# A nanobody against the molybdopterin synthase sulfur carrier subunit

The surface this nanobody covers on the molybdopterin synthase sulfur carrier subunit from Dictyosteliales has a largely hydrophobic patch of strands and loops, a charged helix beside it, and the C-terminal tail. All structures and effects on binding described here are computed, not measured.

Target sequence: MSNQFKILLFAKVKEVIGKDSIFIDLPLDESTSFNLIRKLKHIYPQISSTLEVSLLAVNQEYISRDQDIKINSNDEIAIIPPVSGG

Starting nanobody: QVQLVESGGGLVQAGGSLRLSCAASESISSLDLVGWFRQAPGPEREFVATIIIDVDKTYYRNSVKGRFTISRDNAKNTVYLQMNNMKPEDTAVYYCAALKDSGDEDEPDISYWGQGTQVTVSS

The two are predicted to dock like this:
Amino acid sequence: MSNQFKILLFAKVKEVIGKDSIFIDLPLDESTSFNLIRKLKHIYPQISSTLEVSLLAVNQEYISRDQDIKINSNDEIAIIPPVSGG
Amino acid sequence: QVQLVESGGGLVQAGGSLRLSCAASESISSLDLVGWFRQAPGPEREFVATIIIDVDKTYYRNSVKGRFTISRDNAKNTVYLQMNNMKPEDTAVYYCAALKDSGDEDEPDISYWGQGTQVTVSS
């Protein structure tokens, strides 16, 4: 059994993939933010380096890349490119 | 190039409210996103809130969600951060930042930063 996740894309990530959103499937017992990021890198290697520095948001809340959390199929998930420099 | 000017910082007591403004030198509808970041002594600059301009979607650091609201006023070319129920942990220099499409598919988006405004929450 698997969960399907809709991932919202913005800015450069959206431009590179060419879509506003994508769908990722994860096994029910592996539905976590770390596994989501790992699968995204596998399916879309062209954004792997951008993904390493991008922000992950779940239900309009930023999730630290150091924090592995459970995610549910109803969650709104977004990849937000970072603002760099400063 | 885009210039961002923050205002509205200051001293507030715990539990109080403050509204920050970020005035942009060009139309904010030309920007991909505008966000607020903060830096306290010692720790790295941390994400606070962002608004994705074309779809009007907002995202928050979990410690401020429900207390802070990011919004915009296109007529004034201004993005706001309404900070309610403030805590001493919110003490930091707050920076407005923006991402703009470089116009070149092969180049990264261009980042712009304001100079920051100090926010201090007293216990």

Numbering runs sequentially along each chain, without an antibody scheme. At the start, the binder's CDR2 covers the patch around target F10 and I80, its acidic CDR3 runs past K12 and E15 on the helix, and its framework meets Y62 and the tail around V83. Each design is built on the best so far, called the working design, and compared with it.

## 1. L33H and Y59N

L33H in CDR1 with Y59N in CDR2 gives a large predicted loss. Binder Y59 lies across target F10, A57, Q60, A78 and I80, while L33 only grazes I80, P81 and V83. The variant cannot be placed reliably, so its contacts are unknown. Asparagine probably cannot cover what the ring does, though the polar histidine may contribute too.

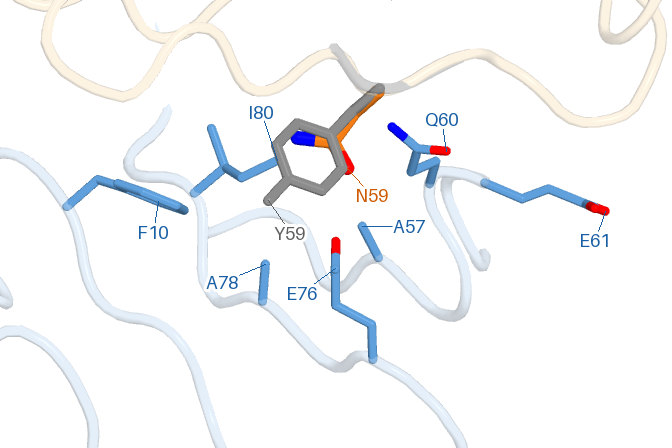
Y59N, laid onto the earlier design's pose near F10, A57 and I80, with the old side chain gray, the new one orange and target residues blue. In every panel, a dashed line is a polar contact in that particular model; the discussion ignores those that don't recur across predictions.

## 2. V55N and K57F

The CDR2 mutations V55N and K57F are disfavored by the calculation. Valine rests against target F10, which asparagine hardly reaches. Phenylalanine keeps the lysine's contact with target L8 but cannot form its salt bridge to E76. Either loss could outweigh the contact that binder S111 gains with target S84.

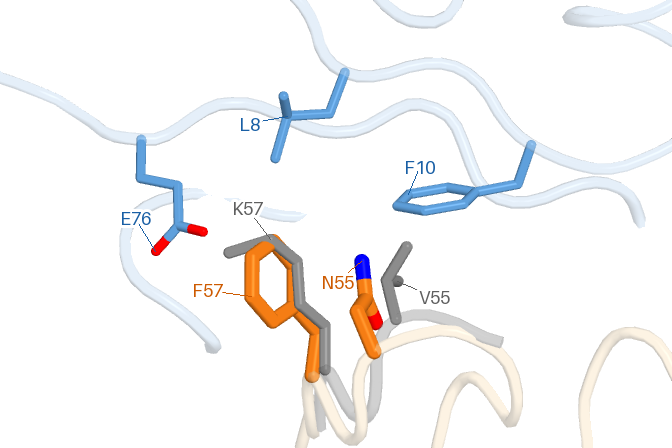
V55N and K57F beside target L8, F10 and E76.

## 3. K57R and S111Y

K57R in CDR2 and S111Y in CDR3 are together predicted to be severely damaging. No dependable pose emerges. Arginine could in principle preserve the salt bridge to target E76, whereas tyrosine puts a bulky ring where serine hydrogen-bonds to the backbone of target S84. That makes S111Y the likelier suspect, without isolating it.

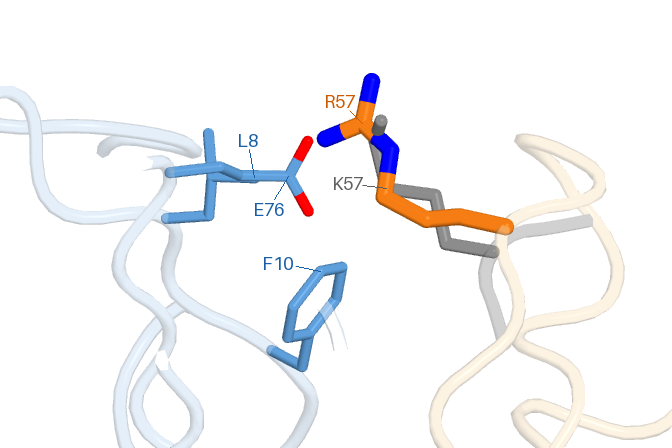
K57R with target L8, F10 and E76.

## 4. D32Y and E105G

D32Y in CDR1 with E105G in CDR3 is predicted to be tolerated, with essentially no change, and is not kept. Tyrosine maintains contact with target A11 and adds a hydrogen bond to E15. Glycine removes a negative charge near E15, but the backbone hydrogen bonds linking binder positions 104 and 105 to target K12 disappear. Gains and losses may simply cancel.

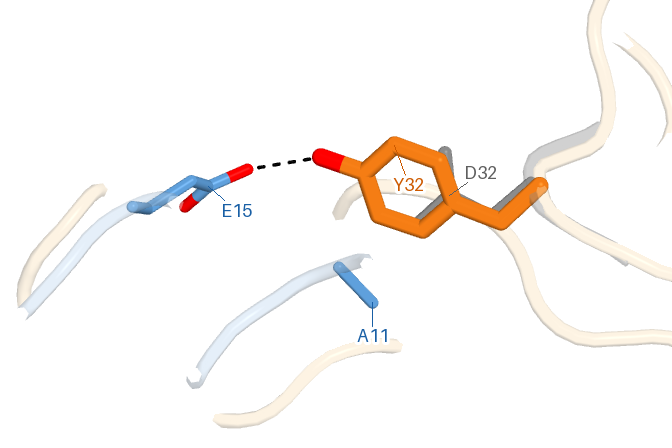
D32Y next to target A11 and E15.

## 5. D54L and A98K

With D54L in CDR2 and A98K in CDR3, the design comes out far behind in the prediction. Leucine cannot replace the aspartate's salt bridge to target K14, and lysine brings a long, charged side chain to a position that just brushes target V83. Both are plausible causes, and the complex is too uncertain to tell them apart.

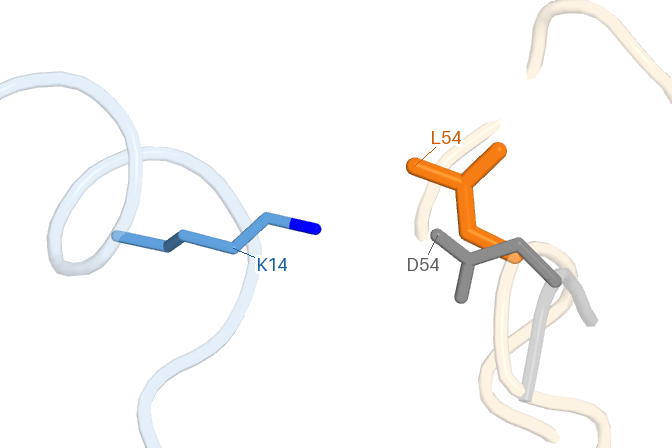
D54L opposite target K14.

## 6. Y59F and D109L

Y59F in CDR2 and D109L in CDR3 produce a large predicted loss. Phenylalanine retains the tyrosine's contacts and adds target Y62, which also gains a hydrogen bond from binder T50. Leucine, however, leaves the aspartate's place against target K12 and only skims P81 and P82. The contacts point toward position 109, although the missing tyrosine hydroxyl could also matter.

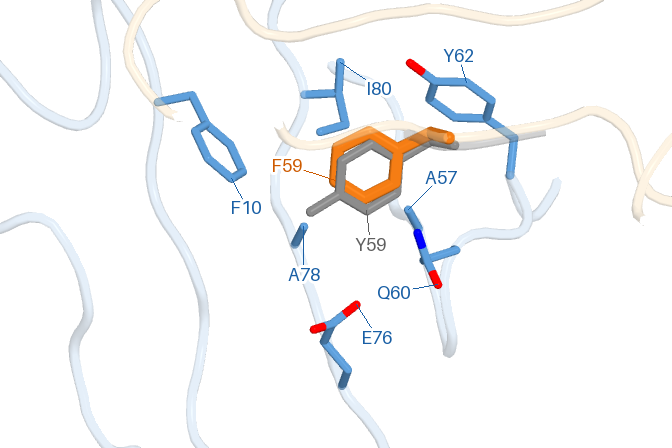
Y59F among target F10, A57, Q60, Y62, A78 and I80.

## 7. D32E and E105Q

D32E in CDR1 with E105Q in CDR3 gives a predicted gain and becomes the working design. Binder E105 has a backbone hydrogen bond to target K12, but its charge sits close to E15. Neutral glutamine instead lies against E15 and hydrogen-bonds to its backbone.

E32 keeps the contact with target A11 while bringing its own negative charge near E15. Glutamine therefore looks like the more useful change, perhaps because it removes repulsion and, unlike glycine, has a side chain to engage the helix.

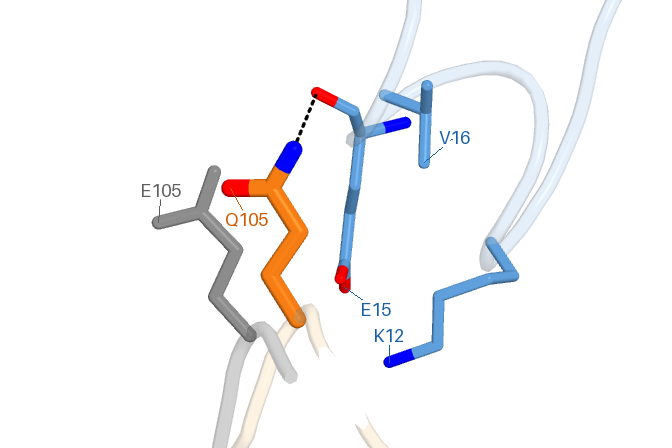
E105Q beside target K12, E15 and V16.

## 8. D101H and E107K

The CDR3 pair D101H and E107K is predicted to be advantageous and joins the working design. Going in, binder D101 forms a salt bridge with target K12 but also sits near E15. Histidine trades both for a hydrogen bond to E15. K107 keeps the backbone hydrogen bond to K12, which needs no particular side chain.

Nearby, binder Q105 gains a backbone hydrogen bond to K12 as D104 loses one, and D109 loses its salt bridge to K12. Coming out ahead despite the lost salt bridges suggests that the loop was too acidic for a site containing E15.

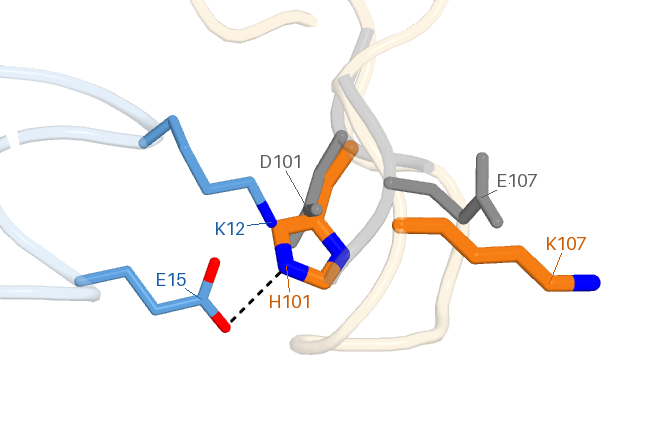
D101H and E107K with target K12 and E15.

## 9. T58H and S111Y

T58H in CDR2 with S111Y in CDR3 is strongly disfavored by the calculation. The backbone hydrogen bond between binder position 58 and target Q60 disappears, and Y59 loses touch with target F10. Tyrosine at 111 gives up the serine's hydrogen bonds to target S84, leaning on P82 and V83 and bonding to the P82 backbone instead. These new contacts appear not to compensate for the disturbance in both loops.

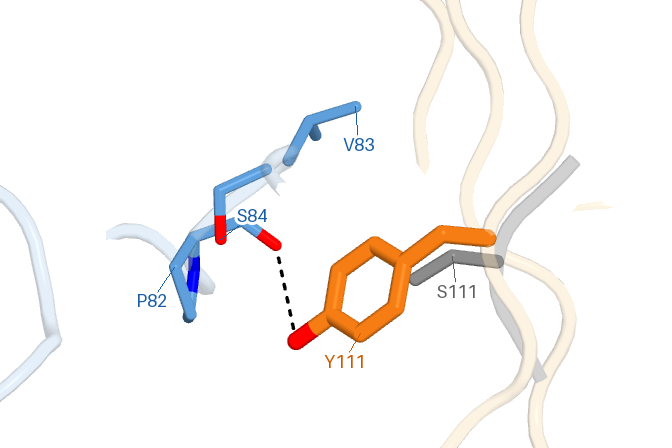
S111Y near target P82, V83 and S84.

## 10. T58N and Y59E

The neighboring CDR2 mutations T58N and Y59E bring a large predicted loss. The variant has no trustworthy pose, so the fate of the backbone bond from position 58 to target Q60 is unknown. Glutamate replaces a ring with a charge over the nonpolar F10, A57, A78 and I80, where shedding water would probably be costly.

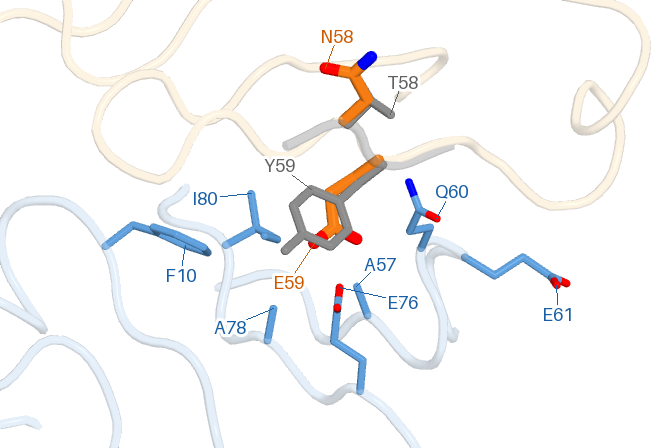
T58N and Y59E, laid onto the earlier design's pose near target F10, Q60, A78 and I80.

## 11. Y59A and S111E

Combining Y59A in CDR2 with S111E in CDR3 is predicted to be highly damaging. The binding arrangement is left unresolved. Alanine would leave much of the target's hydrophobic patch uncovered, and glutamate is longer than the serine that fits against target S84, as well as charged.

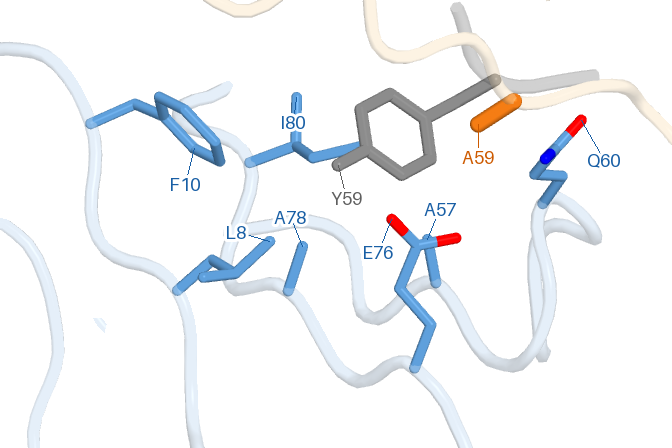
Y59A facing target F10, A57, Q60, A78 and I80.

## 12. H101T and D109E

H101T and D109E, both in CDR3, come out behind in the prediction. Threonine makes no lasting contact with the target, so the histidine's hydrogen bond to E15 is gone. Glutamate preserves the aspartate's contact and backbone bond with target K12 and also reaches A11. The simplest reading is that threonine is too short to do the histidine's job.

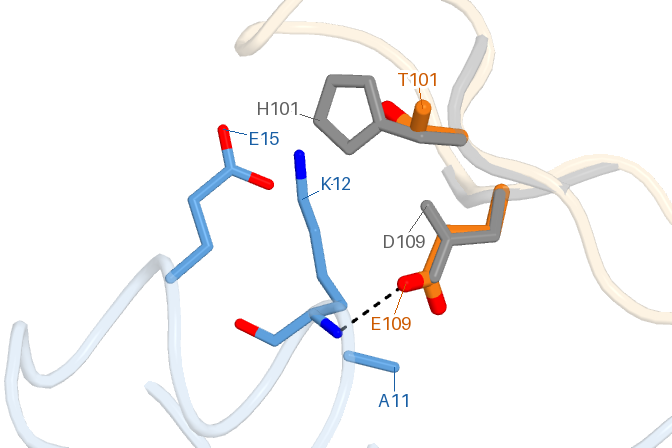
H101T and D109E beside target A11, K12 and E15.

## 13. L33Y and T50S

L33Y in CDR1 with T50S in CDR2 yields a predicted loss. Tyrosine extends the leucine's contact with target P81 to I80 and V83, while serine, like threonine, is only marginally in touch with I80. The contacts do not explain this result; covering more of the target is not enough here.

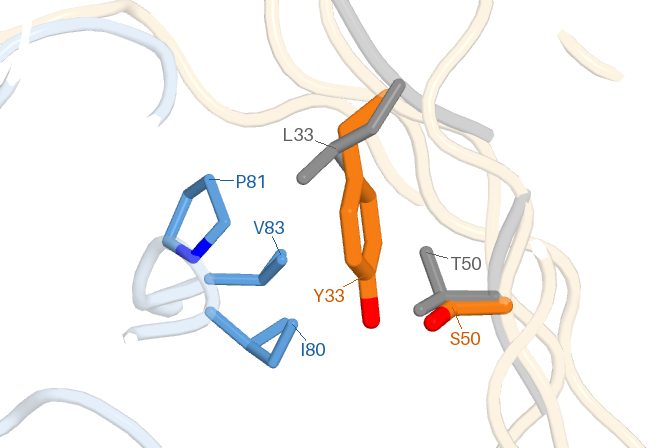
L33Y and T50S near target I80, P81 and V83.

## 14. A98I and Q105R

The calculation disfavors the CDR3 pair A98I and Q105R. Isoleucine gets no more than the alanine's glancing contact with target V83. Arginine keeps the glutamine's contacts with target K12 and E15 and bonds to the E15 backbone, but forms no salt bridge. Binder T50 and Y59 gain contacts with target Y62, while D109 no longer rests against K12. That last change may matter, but the cause is unclear.

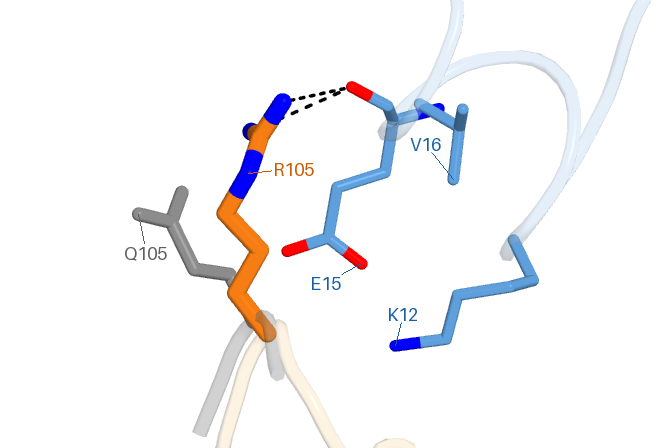
Q105R with target K12, E15 and V16.

## 15. L33F and D54Y

L33F in CDR1 and D54Y in CDR2 put the design far behind in the prediction. It cannot be positioned with any certainty. As in design 5, the acid that pairs with target K14 is removed, and a ring may also fit poorly where leucine meets target P81.

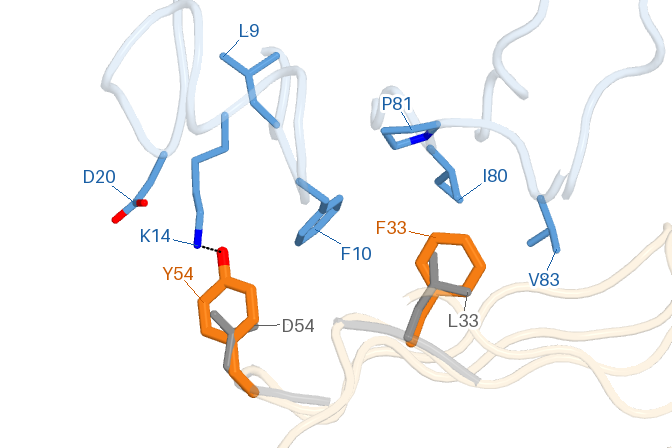
L33F and D54Y with target F10, K14, I80, P81 and V83.

## 16. Y59M and D109L

A large predicted loss follows from Y59M in CDR2 with D109L in CDR3. No convincing pose is found. Methionine is hydrophobic but lacks a flat ring for the patch around target F10, and leucine's side chain cannot hydrogen-bond to the K12 backbone. Design 6 retains a pose with the same leucine and F59, hinting that the ring helps, although its background differs.

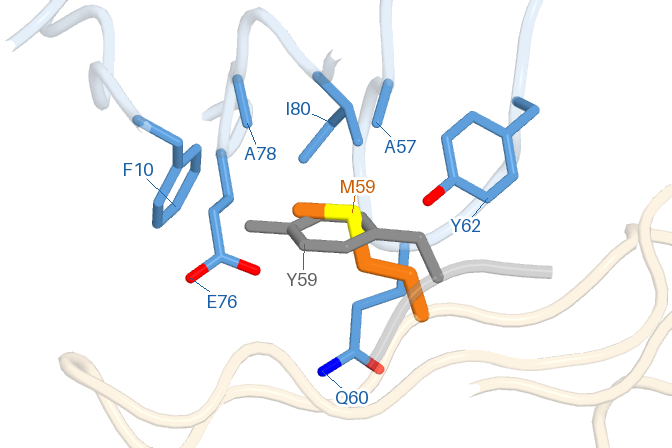
Y59M among target F10, A57, Q60, A78 and I80.

## 17. T50Y and S111R

T50Y in CDR2 with S111R in CDR3 is heavily disfavored by the calculation. Both mutations enlarge small residues, one at the margin of target I80 and the other hydrogen-bonded to S84. Crowding is a reasonable guess, but there is no reliable model of the complex to show it.

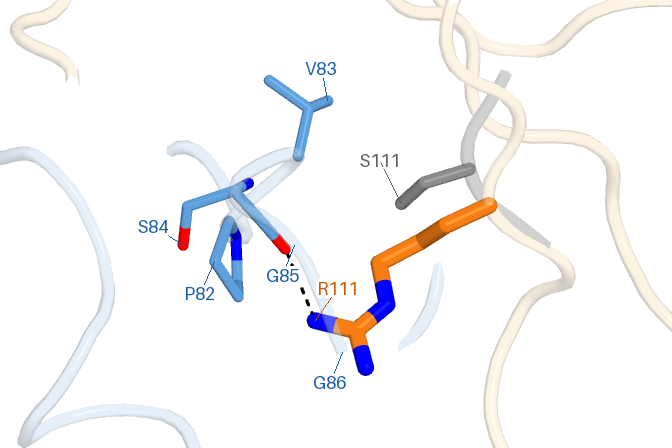
S111R beside the target tail from P82 to G86.

## 18. I52P and H101K

I52P in CDR2 and H101K in CDR3 are predicted to be very damaging. Lysine, despite its complementary charge, scarcely meets target E15, and the histidine's hydrogen bond is lost. Proline still touches target F10 but may distort the CDR2 backbone. Binder K57 loses contact with target L8, and L33 and L99 both leave P81, with L99 moving to V83, which suggests a broader shift.

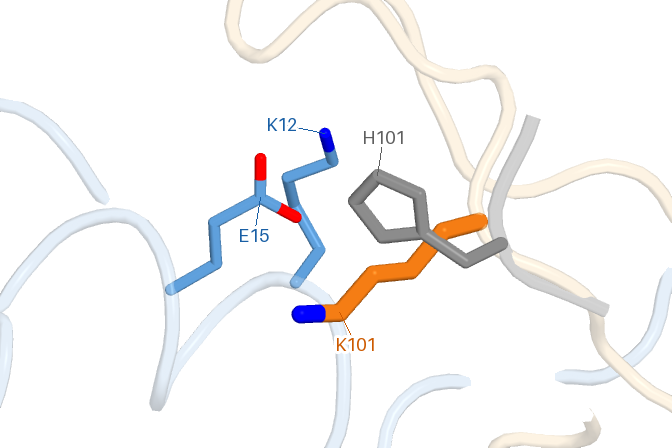
H101K near target K12 and E15.

## What this target wants from a binder

The best design overall is design 8, which carries D32E, D101H, E105Q and E107K and shows a large predicted gain over the start, with a confidently modelled interface.

Final nanobody: QVQLVESGGGLVQAGGSLRLSCAASESISSLELVGWFRQAPGPEREFVATIIIDVDKTYYRNSVKGRFTISRDNAKNTVYLQMNNMKPEDTAVYYCAALKHSGDQDKPDISYWGQGTQVTVSS

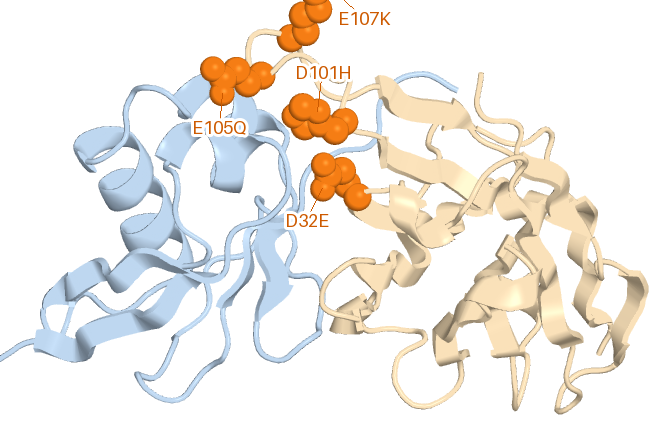
The final complex, with the target pale blue, the binder pale orange and side chains that differ from the start as orange spheres.

Because the mutations come in pairs, preferences at single positions remain inferences.

Over the hydrophobic patch, the predictions favor keeping binder Y59, with I52 and V55 against target F10. At its edges they favor an acid at 54 for target K14, lysine at 57 for L8 and E76, and T58 with its backbone bond to Q60. Binder F47, Y60, N62 and K65 engage the target's N59 to Y62 loop in the model, but are untested.

At the helix, where both predicted gains arise, the calculation favors a less acidic CDR3 that hydrogen-bonds to the target: histidine at 101 and glutamine at 105 facing E15, with K107 and D109 along K12. Designs that go further, with K101 or R105, show no predicted benefit. Position 32, against target A11, appears comparatively permissive.

Along the tail, the predictions favor leucine at 33 by target P81 and a small hydrogen-bonding serine at 111 by S84, while the unmutated F37 and W113 cover V83. They argue against added bulk at 33, 98 or 111, against losing the salt bridges to K14 and E76, and against replacing Y59.